User: How does this 71-residue minibinder sit on its target, a helix-turn-helix protein from Bacillota?

Target: MIQERKVHENVELIRVAKGVTKKYIADKLGLSLQGYRHIGNGAVSLDVERLKIIADALGEDVKIFFKSELTDEVINRINNSIHNK

Starting binder: SLSEKEEELIEEGDKEIKKLVKSKISPETIASFVPRFVRVQSEDEGINEEEQRSIALILKERAEEILKENQ

Computed backbone of the complex, before any changes:
């Protein structure tokens, strides 16, 4: 059984895969960089309204962050786009 | 000789690689992830390009080790 990752962990994987800084997301959320770091590392809960803003900023459907399988598919899609061009 | 910021970035990268290896993401995709991780995180931390290259090499070698252990 593949262990399901937490939502904030899937968010961080997609953020990095898309080349987006923590500061960019923090600005979208109206937070300091350190405020976002606490969300990204799981020290502060990630509420649904903030998750919607993050999903929009990353250009992904919010649902992918709730299922690691969907997150993995997006990561593979990003990599295939880079290598197939 | 590594700064505290550089050591923290390497530790974070190790954790992220382990997450990817436990998934069904290909080794090629994991290898592509590493340099992007280093670049993006270094921008947030103010780590220069020369330091980034050193960290990227360390994490590339680390990713290879983790993949080998998972076979």
């Amino acid at each position: 059984m593949i262990q399901e990752r937490k939502v904030h962990e899937n968010v961080e994987l997609i953020r990095v895969a898309k080349g987006v800084t923590k500061k960019y997301i923090a600005d979208k959320l109206g937070l300091s960089l350190q405020g976002y770091r606490h969300i990204g590392n799981g020290a502060v809960s990630l509420d649904v309204e903030r998750l919607k803003i993050i999903a929009d900023a990353l250009g992904e459907d919010v649902k992918i962050f709730f299922k690691s399988e969907l997150t993995d598919e997006v990561i593979n899609r990003i990599n295939n786009s880079i290598h197939n061009k | 000789s590594l700064s505290e910021k550089e050591e923290e970035l390497i530790e974070e990268g190790d954790k992220e690689i382990k997450k990817l290896v436990k998934s069904k993401i290909s080794p090629e995709t994991i290898a592509s992830f590493v340099p992007r991780f280093v670049r993006v995180q270094s921008e947030d931390e103010g780590i220069n390009e020369e330091e980034q290259r050193s960290i990227a090499l360390i994490l590339k070698e680390r990713a290879e080790e983790i993949l080998k252990e998972n076979q």

Advisor: Binder helix 1 lies against target R5, E9 and L13, and the following loop meets target D72 and I75. Helix 2 runs from target N79 across V16 to the G19–T21 loop. All structures are computed, and each swap's effect is inferred from them rather than measured. Each mutant is made from, and compared with, the best design so far: the parent sequence.

User: What do L20F and Q41Y do together?

Advisor: Binder L20 rests on target L13, and Q41 hydrogen-bonds to target R15. Predicted affinity is much lower. F20 still meets target L13, but Y41 finds no stable partner, and binder E12 loses its salt bridge to target K22. Either larger side chain could be responsible.

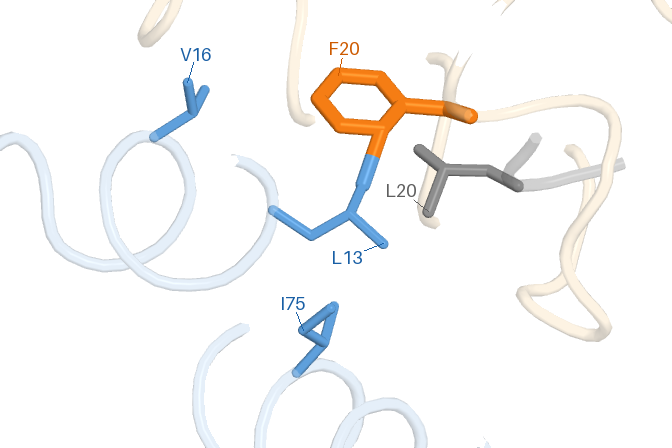
L20F, with the old side chain gray, the new one orange, and target L13, V16 and I75 blue. These views use one predicted model apiece and draw its polar contacts as dashes; the text counts only contacts that most of the models share.

User: What about D44G?

Advisor: Binder D44 lies against target T21 and K22 and hydrogen-bonds to the backbone of K22 and K23. The mutant has far lower predicted affinity. Glycine keeps none of these contacts. Aspartate probably caps the start of that target helix, where exposed backbone NH groups welcome a carboxylate.

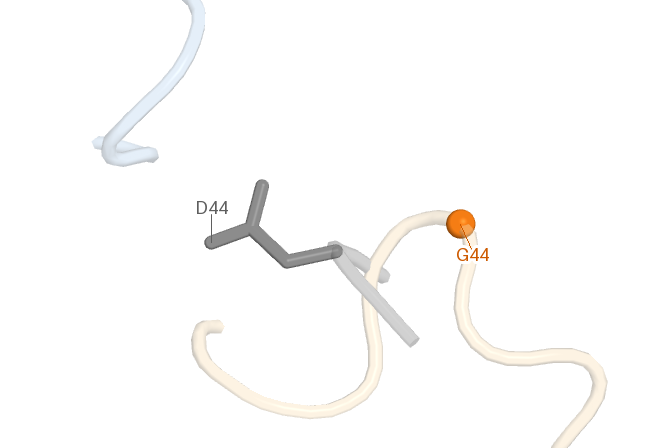
D44G, with the old binder laid onto the new pose.

User: And T29V?

Advisor: Binder T29 touches target N79 and hydrogen-bonds to it. Predicted affinity is about the same. Similarly shaped valine keeps the contact without the bond, suggesting the hydroxyl is dispensable. The parent sequence retains T29.

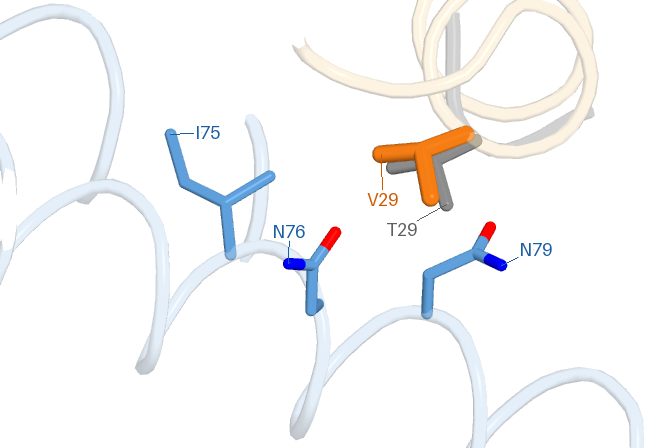
T29V beside target I75, N76 and N79.

User: What if T29V comes with V40A?

Advisor: Binder T29 meets target N79, while V40 sits against target G19 and T21. Predicted affinity is much lower, and no reliable pose emerges. Since T29V alone is tolerated, V40A is the likely cause, perhaps because alanine is too short to cover the loop.

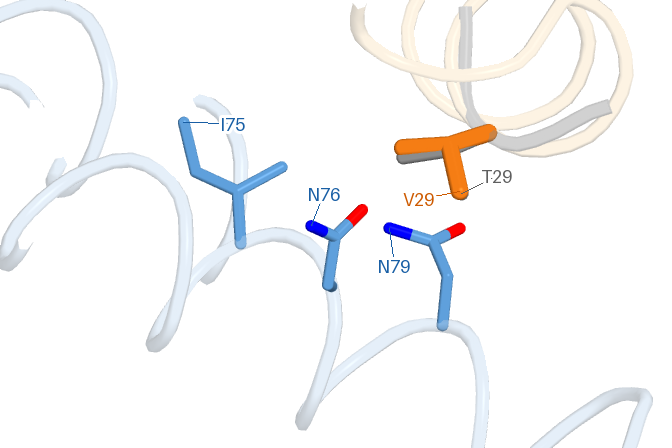
T29V with target I75, N76 and N79.

User: How about R36S with F37R?

Advisor: Both original residues touch target V16, and binder R36 also reaches target G19 and bonds to the A17 backbone. This pair gives far lower predicted affinity. The binder's placement becomes uncertain. A charge beside nonpolar V16 may be costly, but the swaps cannot be separated.

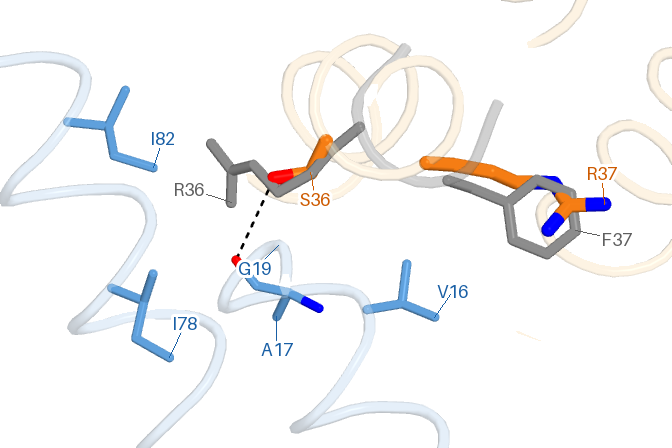
R36S and F37R near target V16, A17 and G19.

User: What does F37Y do?

Advisor: Binder F37 leans on target V16. With tyrosine, predicted affinity is lower. The ring still meets V16, while binder K19 leaves target R5 and binder K24 gains a backbone bond to target D72. The hydroxyl may suit this nonpolar spot poorly.

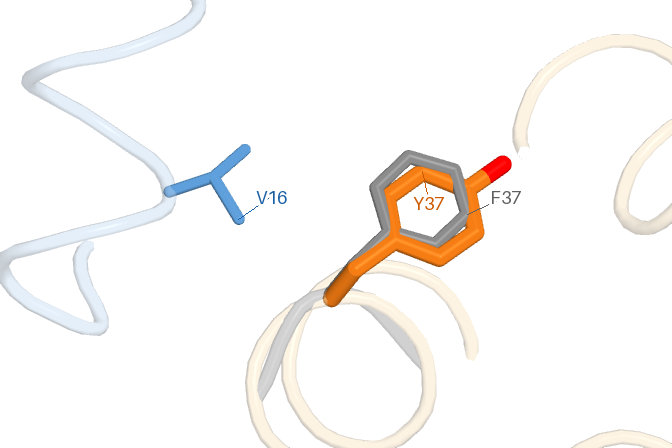
F37Y beside target V16.

User: And S23E with F37L?

Advisor: Binder S23 only grazes target R5 and D72, and F37 covers target V16. Predicted affinity comes out much lower. L37 still reaches target V16 and E23 has no lasting partner, while the salt bridge to target E9 and hydrogen bond to target R15 disappear. Either the added charge or the lost ring might shift the binder.

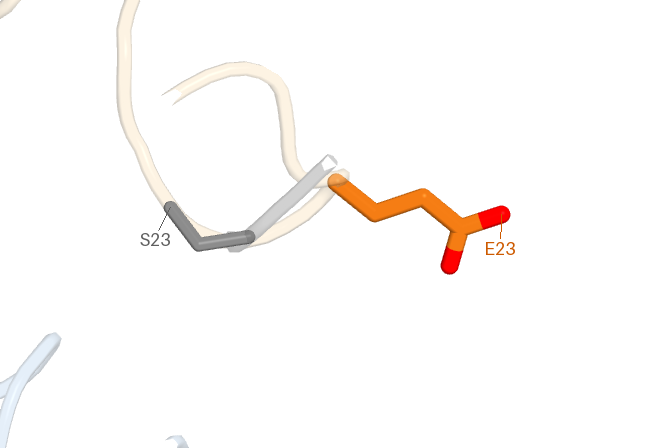
S23E, with the old binder laid onto the new pose.

User: What about S23G?

Advisor: The same loop serine, skimming target R5 and D72, becomes glycine. Predicted affinity is higher, and this mutant becomes the parent sequence. G23 hardly touches the target either, but the backbones of binder K24 and S26 now hydrogen-bond to target D72 and N76, respectively. Glycine's wider range of backbone angles probably lets the loop settle closer.

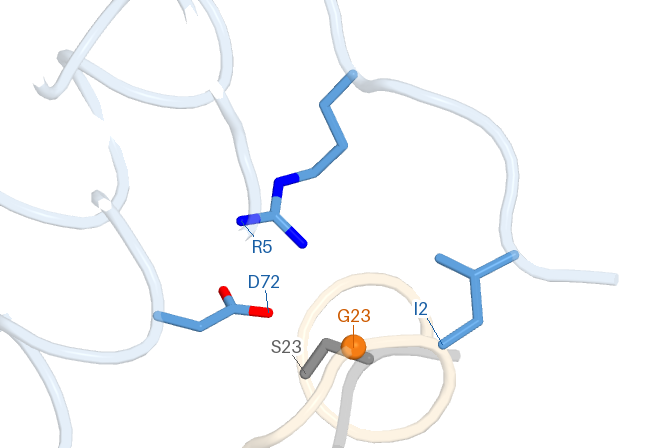
S23G near target I2, R5 and D72.

User: How does S32N fare?

Advisor: Binder S32 hydrogen-bonds to target N79. Predicted affinity holds steady. Asparagine makes the same bond, so either small polar residue seems to serve, and S32 stays.

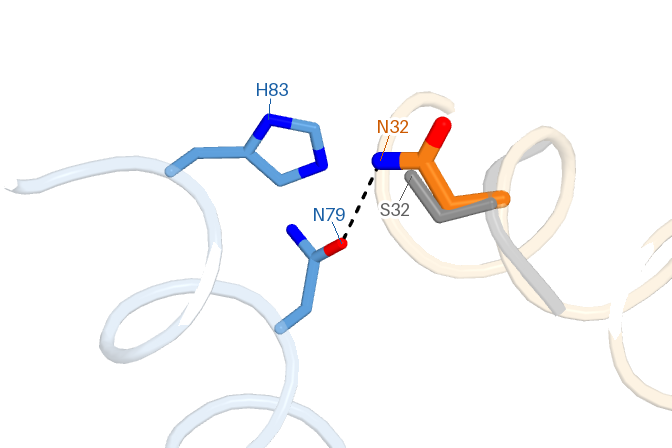
S32N beside target N79 and H83.

User: And V40H with Q41Y?

Advisor: Binder V40 contacts target G19 and T21, and Q41 bonds to target R15. Predicted affinity is far lower, with no dependable pose to inspect. Two adjacent rings may crowd this stretch, though neither swap is isolated.

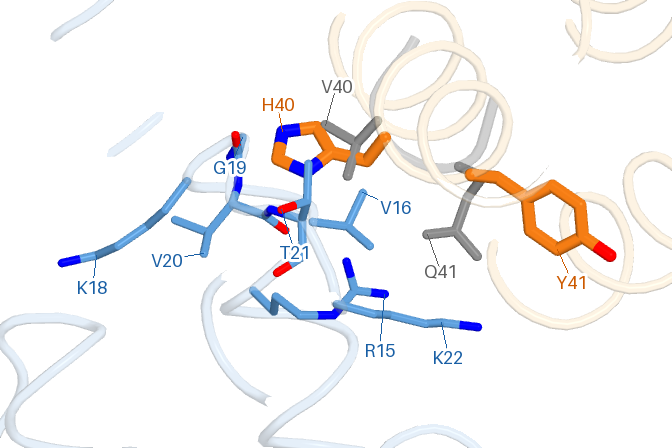
V40H and Q41Y laid onto the earlier pose, near target R15, G19, T21 and K22.

User: What happens with E16K and K19M?

Advisor: Binder E16 just brushes target L13, while K19 lies along target R5 and forms a salt bridge with target E9. The pair has higher predicted affinity, and both swaps enter the parent sequence. Binder K16 spans target E12, L13 and V16, forming a salt bridge with that glutamate. M19 gives up the old bridge but touches target R5, E9 and L13, with a backbone hydrogen bond to R5. Better charge matching and more nonpolar coverage may both contribute.

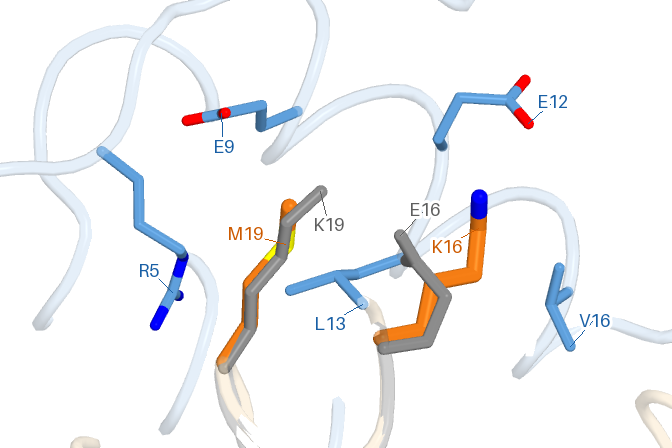
E16K and K19M with target R5, E9, E12, L13 and V16.

User: What about R36K?

Advisor: Binder R36 touches target A17 and G19 and bonds to the A17 backbone. Predicted affinity barely moves. Lysine keeps both A17 interactions, suggesting this position's G19 contact matters little. R36 stays.

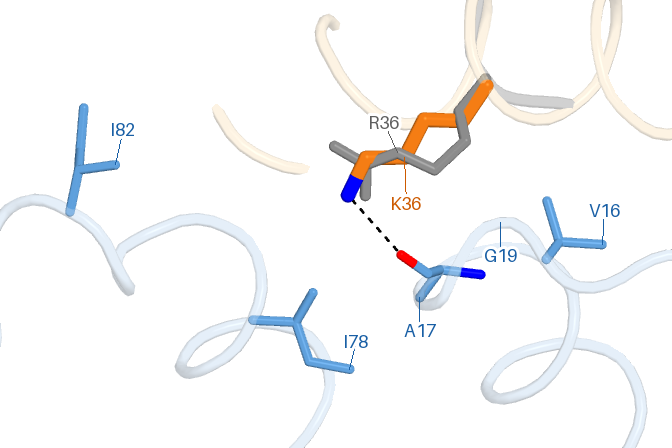
R36K near target V16, A17 and G19.

User: And Q41D?

Advisor: Binder Q41 hydrogen-bonds to target R15. Predicted affinity is essentially unchanged, so Q41 remains. Aspartate forms salt bridges with target R15 and K22 but also approaches target E12, whose repulsion may cancel the gain.

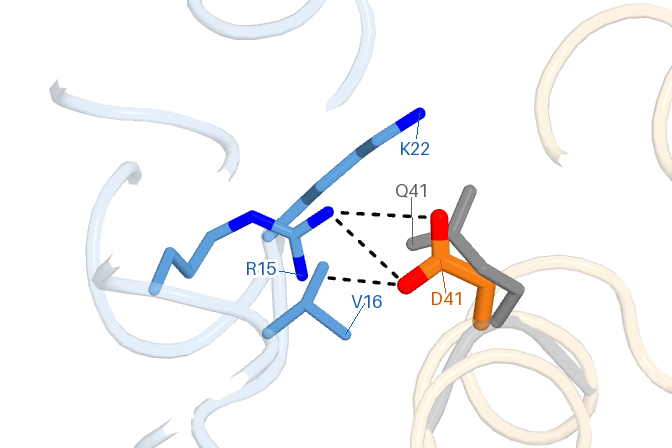
Q41D beside target R15, V16 and K22.

User: What do K16L and I25F do?

Advisor: Binder K16 pairs with target E12 and covers L13 and V16, while I25 rests on target D72 and I75. Predicted affinity is lower. L16 keeps the nonpolar contacts but loses the salt bridge. F25 additionally reaches target N76, yet binder K24 and M19 lose their backbone bonds to the target. The missing charge or a displaced loop could explain it.

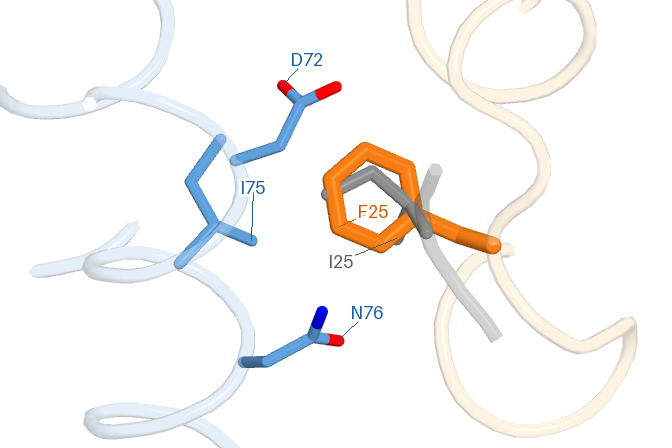
I25F with target D72, I75 and N76.

User: How about K16M with V40Y?

Advisor: Binder K16 lies across target E12, L13 and V16, and V40 meets target G19 and T21. This mutant's predicted affinity is lower. M16 retains only target L13, and binder E12 loses its bridge to target K22. Y40 adds target V20 and a backbone bond to target R15, so the helix 1 losses may outweigh those gains, though the ring could carry its own cost.

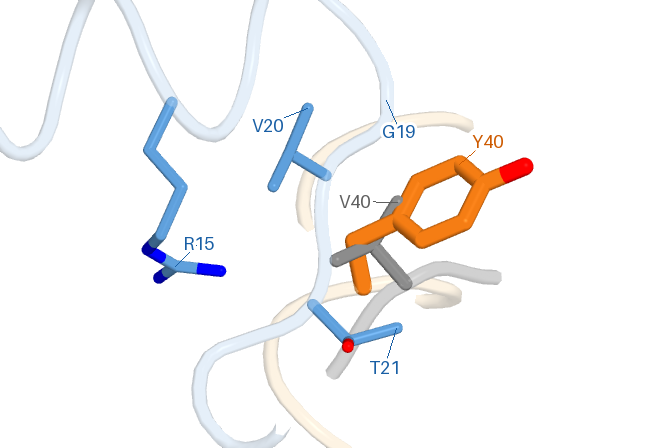
V40Y beside target R15, G19, V20 and T21.

User: And I25V with T29Y?

Advisor: Binder I25 touches target D72 and I75, while T29 touches target I75 and bonds to N76 and N79. Predicted affinity stays about level, and neither swap is kept. V25 preserves its contacts, and Y29 lies against target A17, I75 and N79 without the hydrogen bonds. Broader packing may offset their loss.

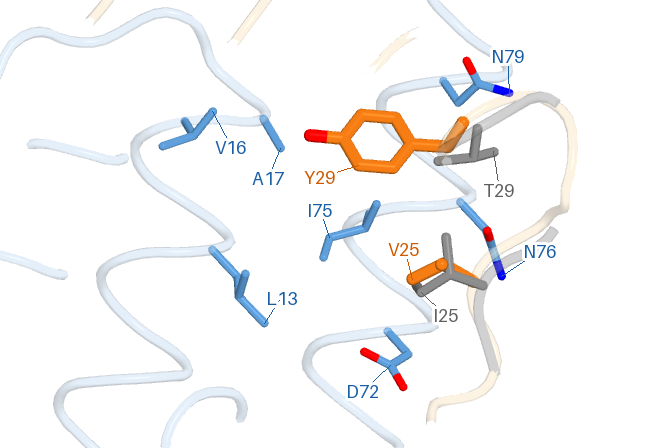
I25V and T29Y near target A17, D72, I75 and N79.

User: What about I25L with F33R?

Advisor: Binder I25 sits on target D72 and I75, and F33 covers target L13 and V16. Predicted affinity is much lower, and the binder cannot be placed with confidence. Burying arginine on a nonpolar patch is a plausible cause, although I25L may contribute.

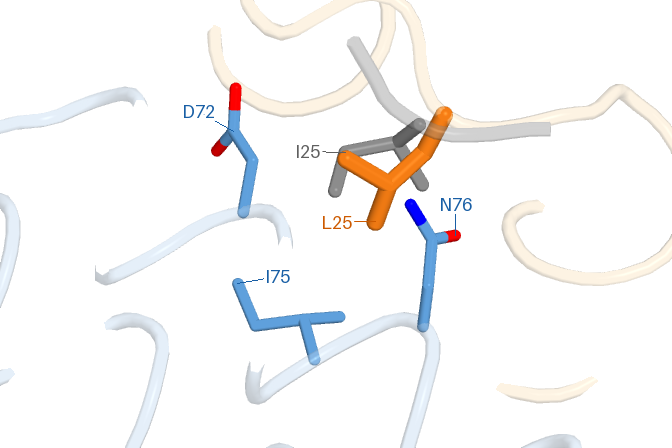
I25L laid onto the earlier pose, with target D72, I75 and N76.

User: How does R36I fare?

Advisor: Binder R36 bonds to the target A17 backbone and touches G19. There is little change in predicted affinity, so R36 stays. Isoleucine rests on target V16 instead, and binder F33 gains target A17, suggesting nonpolar contact can replace the bond.

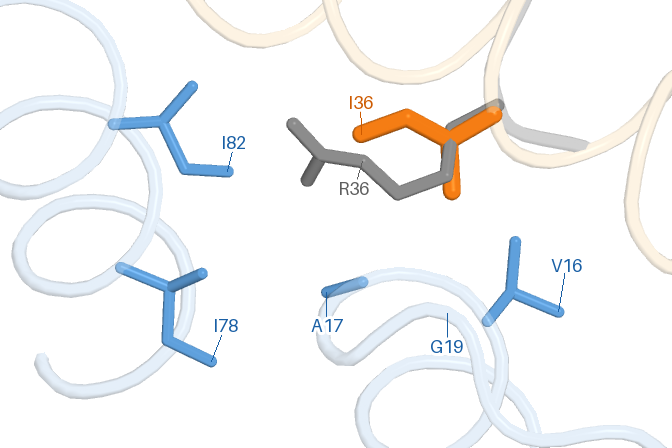
R36I near target V16, A17 and G19.

User: And K16R with R36Y?

Advisor: Binder K16 contacts target E12, L13 and V16, and R36 meets target A17 and G19. Predicted affinity is far lower. R16 keeps the salt bridge but leaves target V16 and nears the target's positive R15. Y36 moves to target I82, and binder M19 loses target L13 and its backbone bond to R5. Repulsion and rearranged packing may share the cost.

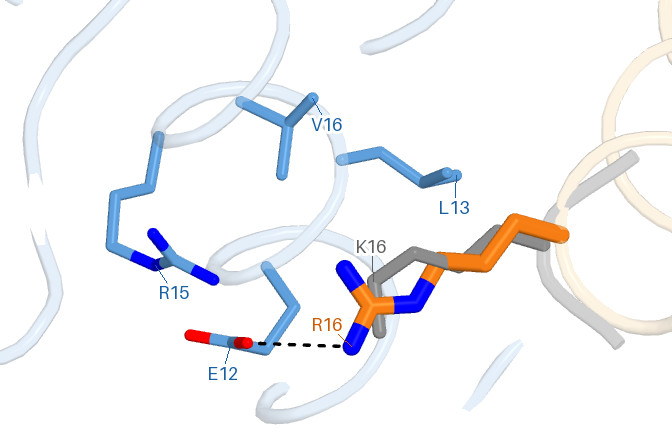
K16R with target E12, L13, R15 and V16.

User: Which design comes out best overall?

Advisor: The one carrying E16K, K19M and S23G, which has a confidently modelled interface and higher predicted affinity than the start.

Final binder: SLSEKEEELIEEGDKKIKMLVKGKISPETIASFVPRFVRVQSEDEGINEEEQRSIALILKERAEEILKENQ

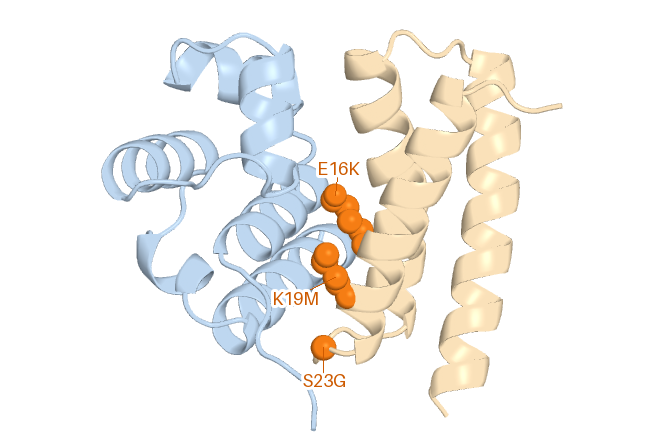
The final complex, with the target pale blue, the binder pale orange, and side chains that differ from the start as orange spheres.

User: What does this target want from a binder?

Advisor: The predictions favor nonpolar cover over target L13 and V16, supplied by binder M19, L20, F33 and F37, with K16 crossing that patch to pair with target E12. They also favor glycine at binder 23, which seems to let the loop backbone reach target D72 and N76, valine at 40 against the target loop, and aspartate at 44 for the target K22–K23 backbone.

Binder positions 29, 32 and 36 are more forgiving, and 41 accepts aspartate. The clearest things to avoid are glycine at 44, tyrosine at 37 and probably alanine at 40. Arginine at 33 or 37, tyrosine at 41 and replacements for K16 also accompany lower predicted affinity, but only in paired swaps, so their individual costs remain uncertain.